Client: My target is the probable chemoreceptor glutamine deamidase CheD from unclassified Aenigmarchaeota. The site consists mostly of loops, and I have an 89-residue minibinder designed against it.

Target sequence: MNKIELKMGESVVVKEPSDIEFKGLGNSIIVCMFEDYSRIGAMGHIMIPTQSSAYKEAPFRHGSKAIQYMVDKIENLGGIRRRIQAKIIGGAVLFKRFPEAGSNGEKIIAFVKKRLAEKKISVAAADVGGDCGRSVKFDSETGKVTVKKSNGEVLEI

Starting binder: MSELVELFFEVVNGPQGKEKGEFIIELIETDDSEDALAIVAEKILEFAADNPELAEKLKPVLEELMKEPKKTALKIIKEGFREALEKLQ

Consultant: All structures and binding outcomes here come from computation, with nothing measured. Each mutant is compared with the baseline, meaning the best design so far.

Client: Binder T30 rests on target A54, while binder E46 hydrogen-bonds to the target's G26, N27 and S28 backbone. Would I regret ordering T30E with E46Y?

Consultant: Probably; predicted binding gets far worse, with no dependable pose. Tyrosine likely cannot reproduce a carboxylate's hold on that loop, although either substitution could be responsible.

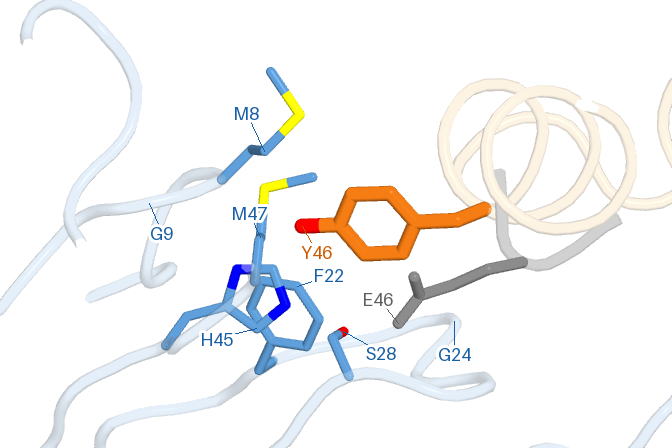
E46Y near target G24, S28 and H45, with the old side chain gray, the new one orange and target residues blue. Each close-up shows one of several predicted models, with close polar atoms joined by dashes; the text follows the consensus of the predictions, so the two can differ.

Client: Binder D50 lies against target G24. Characterise the effect of D50Q.

Consultant: Very unfavourable: modelled binding suffers, and the binder's placement becomes uncertain. Aspartate's charge or short reach may help its own loop fit there.

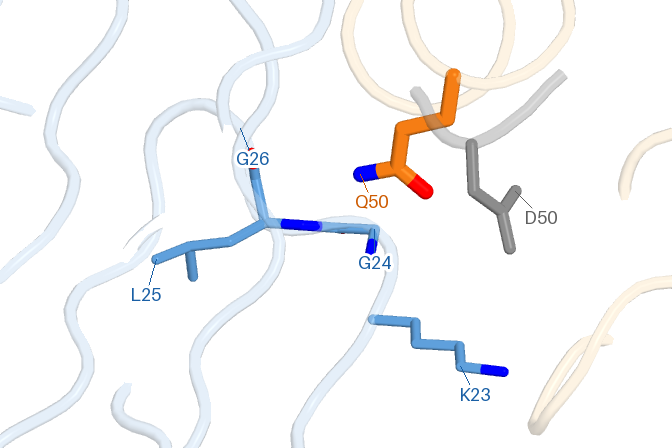
D50Q overlaid on the baseline pose, beside target K23, G24, L25 and G26.

Client: Binder E19 only grazes target M8. Tighter or looser after E19S?

Consultant: Much looser, by prediction, with no convincing complex. Serine may destabilise the helix, but that faint contact doesn't explain the result.

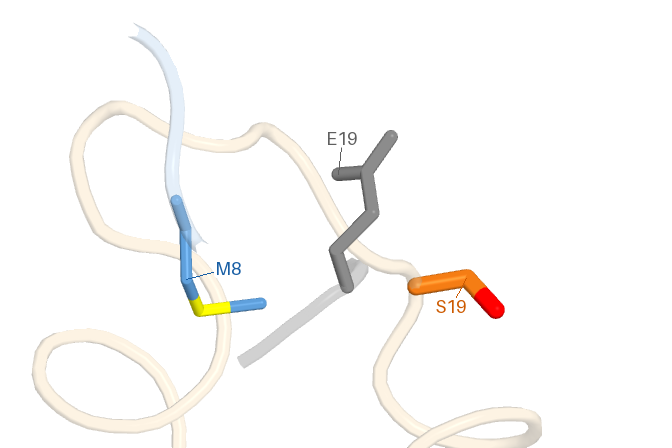
E19S overlaid on the baseline pose, near target M8.

Client: Binder D32, in a loop, brushes target S53. Would D32Y be a gain or a loss?

Consultant: A large predicted loss. No reliable pose remains to show what tyrosine would touch.

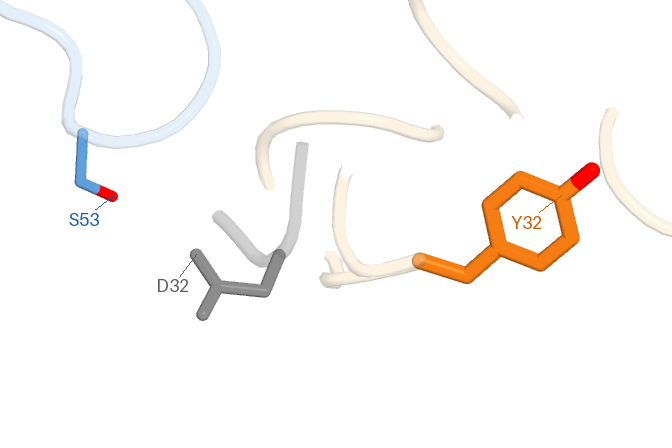
D32Y overlaid on the baseline pose, near target S53.

Client: What happens if we go with D32Q at that same spot?

Consultant: Computed binding gets far weaker, again without a clear pose. Since both an aromatic and a polar replacement fare badly, aspartate's charge or its ability to shape the loop may matter.

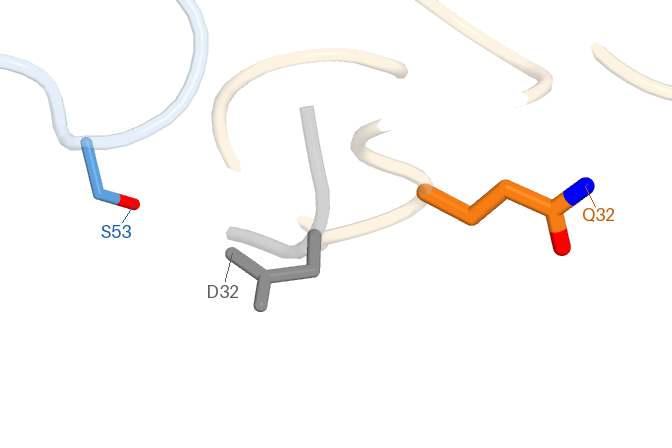
D32Q overlaid on the baseline pose, near target S53.

Client: Binder E19 skims target M8, and binder E63 meets target F95 and R97. Claim: E19I with E63W beats the baseline. Agree or disagree?

Consultant: Disagree; it is expected to bind far worse, and its contacts are unresolved. Both replacements of E19 accompany large losses, so I can't single out tryptophan.

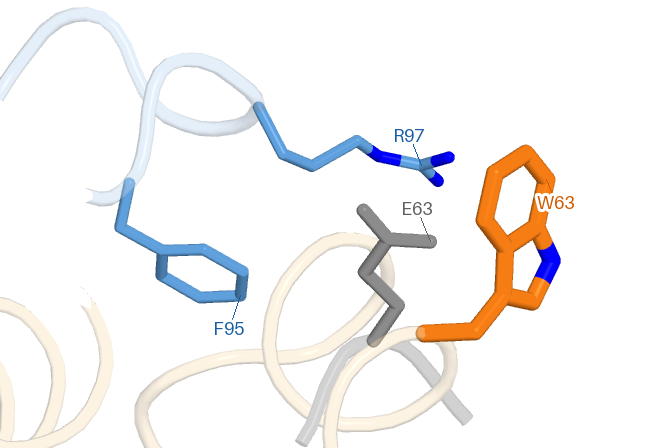
E63W overlaid on the baseline pose, beside target F95 and R97.

Client: Binder K20 also lightly touches target M8. Is K20L something I'd regret?

Consultant: Probably; predicted binding falls steeply, leaving no trustworthy pose. Leucine beside methionine sounds compatible, and the contacts don't account for the loss.

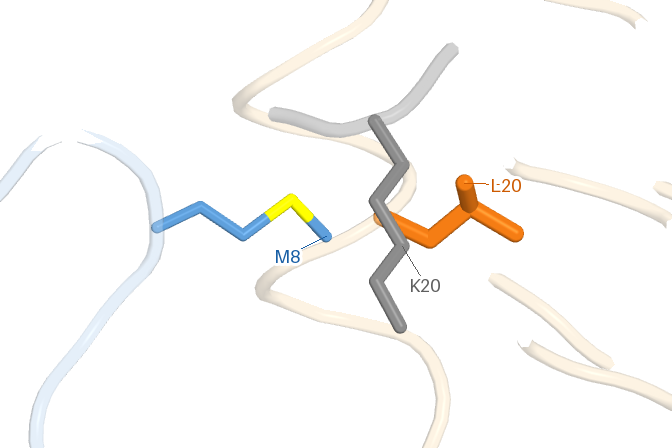
K20L near target M8.

Client: Binder E42 contacts target N27 and hydrogen-bonds to the backbone of target L94 and F95. How would you characterise E42K?

Consultant: Strongly unfavourable for predicted binding, with no settled arrangement. Glutamate accepts hydrogen bonds from backbone amides, whereas lysine donates them, so the reversal plausibly removes an anchor.

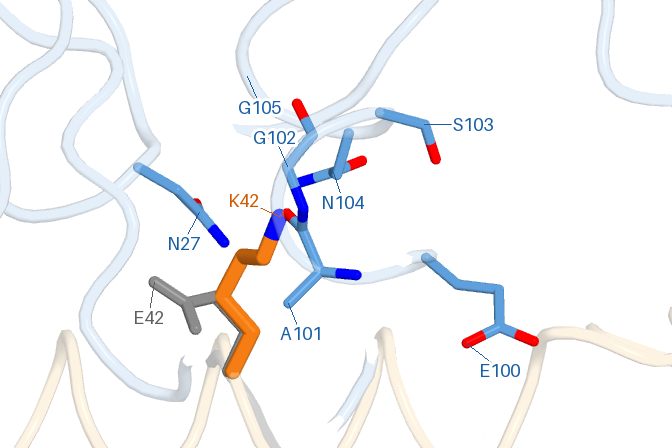
E42K overlaid on the baseline pose, among target N27, E100, S103 and N104.

Client: Binder K43 hydrogen-bonds to target N27, S28 and the M47 backbone. Binder M66 leans on target F95 and F98. Tighter or looser with K43E and M66I?

Consultant: Far looser in the model, which cannot place the binder reliably. Losing lysine's hydrogen-bond donors is a reasonable suspect, but branched isoleucine might also fit poorly.

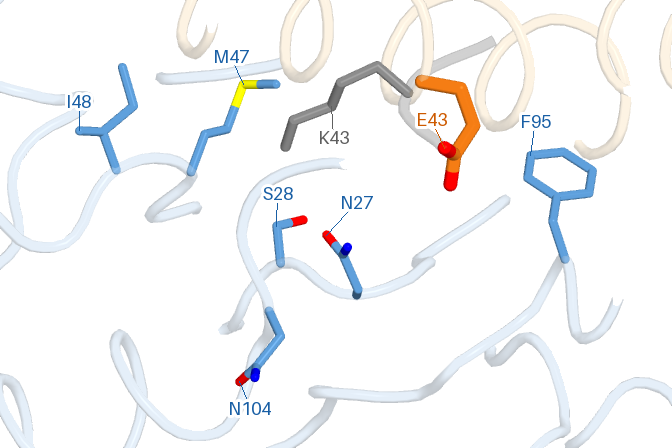
K43E among target N27, S28, M47 and I48.

Client: Binder L27 sits against target Y55, and binder L45 against target L94 and F95. Is L27F with L45I a gain or a loss?

Consultant: A heavy loss in computed binding, and the pose is uncertain. Both substitutions stay hydrophobic, suggesting that shape matters at one or both positions.

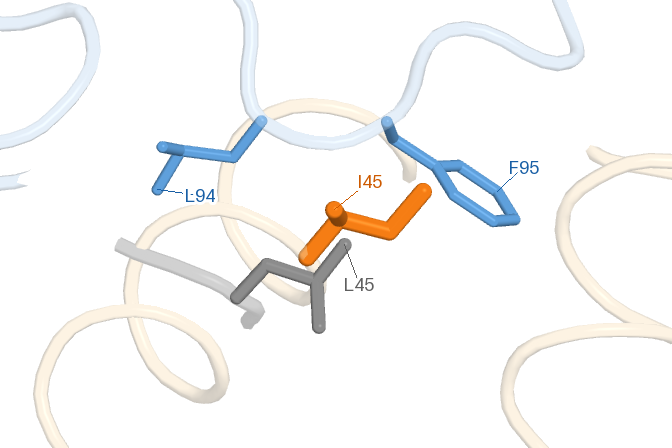
L45I overlaid on the baseline pose, beside target L94 and F95.

Client: Binder A55, in the fourth helix, has no persistent target contact. What happens with A55L?

Consultant: Predicted binding improves, so A55L joins the baseline. Leucine makes no lasting contact either, and binder K43 loses its hydrogen bond to target S28. The interface doesn't explain the gain; better packing within the binder is one possibility.

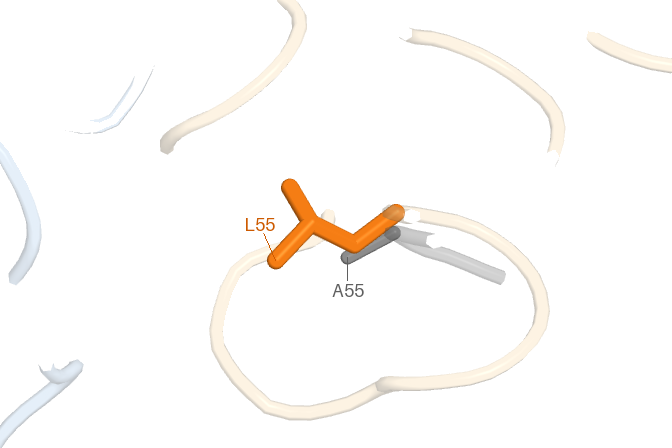
A55L, with no target residue close enough to draw.

Client: Binder E83, in the fifth helix, also lacks a regular target partner. Claim: E83K binds better than the baseline. Agree?

Consultant: Disagree; it's predicted to be about equal, so the baseline stays. Lysine finds no steady partner either, which may be why the charge reversal is tolerated.

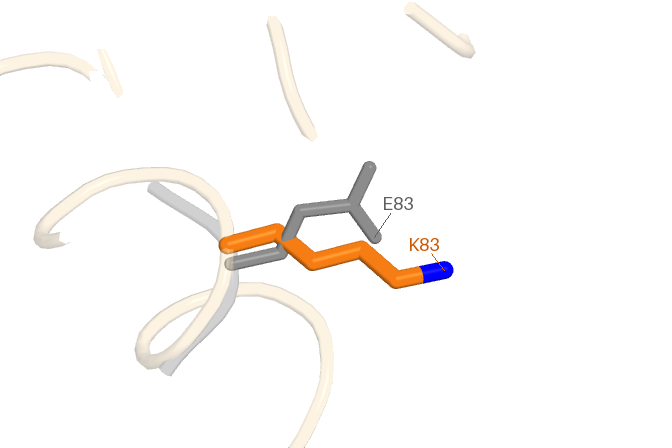
E83K, with no target residue near enough to show.

Client: Binder E22 has no stable target contact, while binder L45 touches target L94 and F95. Would I regret E22L with L45W?

Consultant: Probably; modelled binding gets worse. Tryptophan keeps both partners, the new leucine grazes target P59, and binder K43 gains contacts with target N27 and S28. However, binder L27, A38 and E63 lose target Y55, F98 and R97, respectively. The bulky ring may shift the binder, though E22L could contribute.

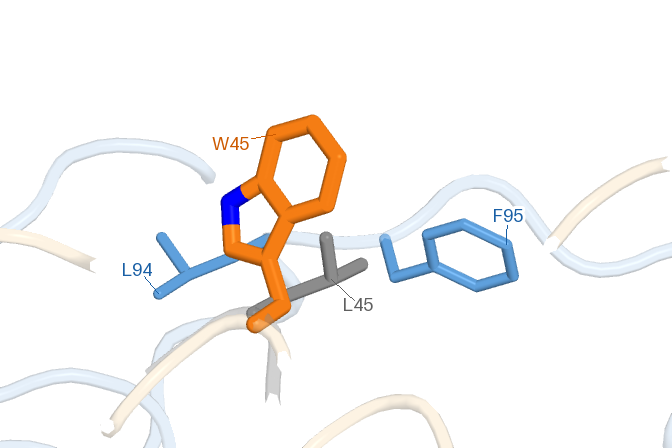
L45W beside target L94 and F95.

Client: Binder E46 grips the target backbone from G26 to S28, plus the S28 side chain. Characterise E46D.

Consultant: Unfavourable: predicted binding suffers badly. Aspartate still bonds to target G26 and N27 but loses S28. Binder E42 picks up target N27, while binder A38 and I39 lose target F98 and N104. With the charge unchanged, the likely problem is a side chain one carbon too short.

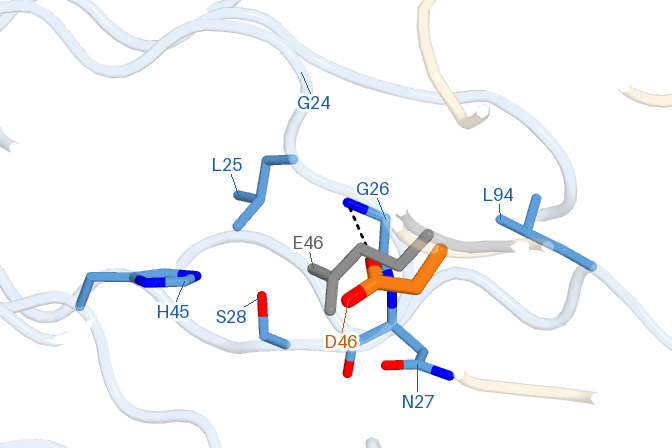
E46D beside target G26, N27 and S28.

Client: Binder L45 still rests on target L94 and F95, and binder E83 has no steady partner. Tighter or looser after L45V with E83K?

Consultant: Tighter, by prediction, and both are carried forward. Valine keeps both hydrophobic partners, while K83 stays unengaged. Binder K43 now presses against target N27 and regains its bond to S28, although binder I39 and E63 lose target N104 and R97. Since E83K alone is neutral, valine probably supplies the gain, perhaps by letting the helix settle closer.

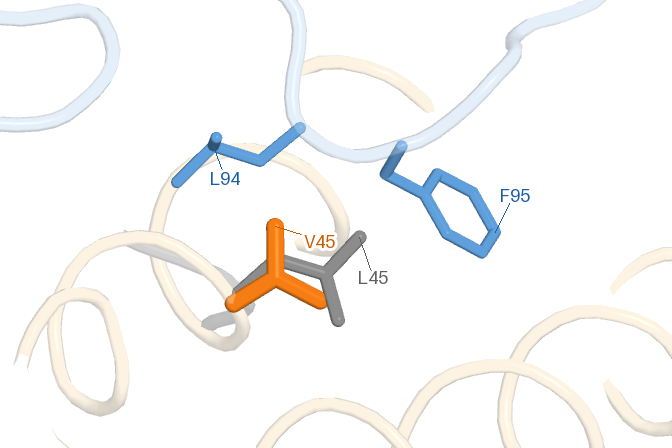
L45V beside target L94 and F95.

Client: Which design comes out best overall?

Consultant: The one carrying L45V, A55L and E83K. It has a confidently modelled interface and is predicted to bind far better than the start.

Final binder: MSELVELFFEVVNGPQGKEKGEFIIELIETDDSEDALAIVAEKIVEFAADNPELLEKLKPVLEELMKEPKKTALKIIKEGFRKALEKLQ

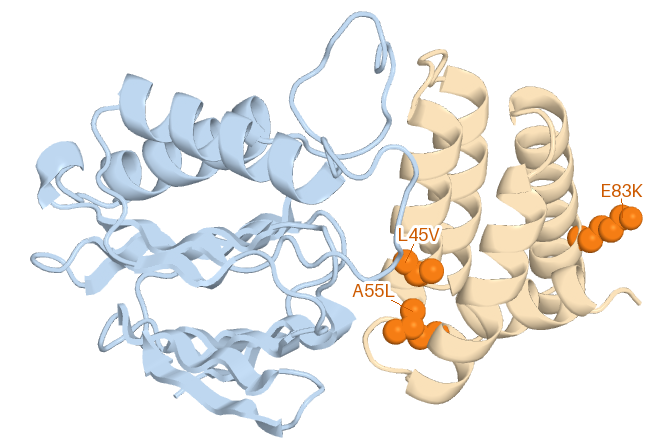
The final complex, with the target pale blue, the binder pale orange and the L45V, A55L and E83K side chains as orange spheres.

Client: What does this target want from a binder?

Consultant: The predictions favour polar anchors on the binder's third helix: a full-length glutamate at 46 for the target's G26 to S28 loop, and a lysine at 43 donating hydrogen bonds alongside it. They also favour keeping binder E42, which in the final model forms a salt bridge with target R97 and bonds to the N104 backbone.

Hydrophobic packing surrounds those anchors. Binder A41, V45, L62 and M66 gather around target F95, while binder F23 and F47 cover target M47. Compact valine looks best at binder position 45; isoleucine and tryptophan appear only in losing double mutants. Away from the interface, leucine is favoured at 55, and either charge is tolerated at 83.

The predictions argue against shortening binder E46, reversing its neighbouring anchors' charges, or replacing D50 with glutamine. They also urge caution at binder E19, K20 and D32, where even faint target contact does not make a substitution safe.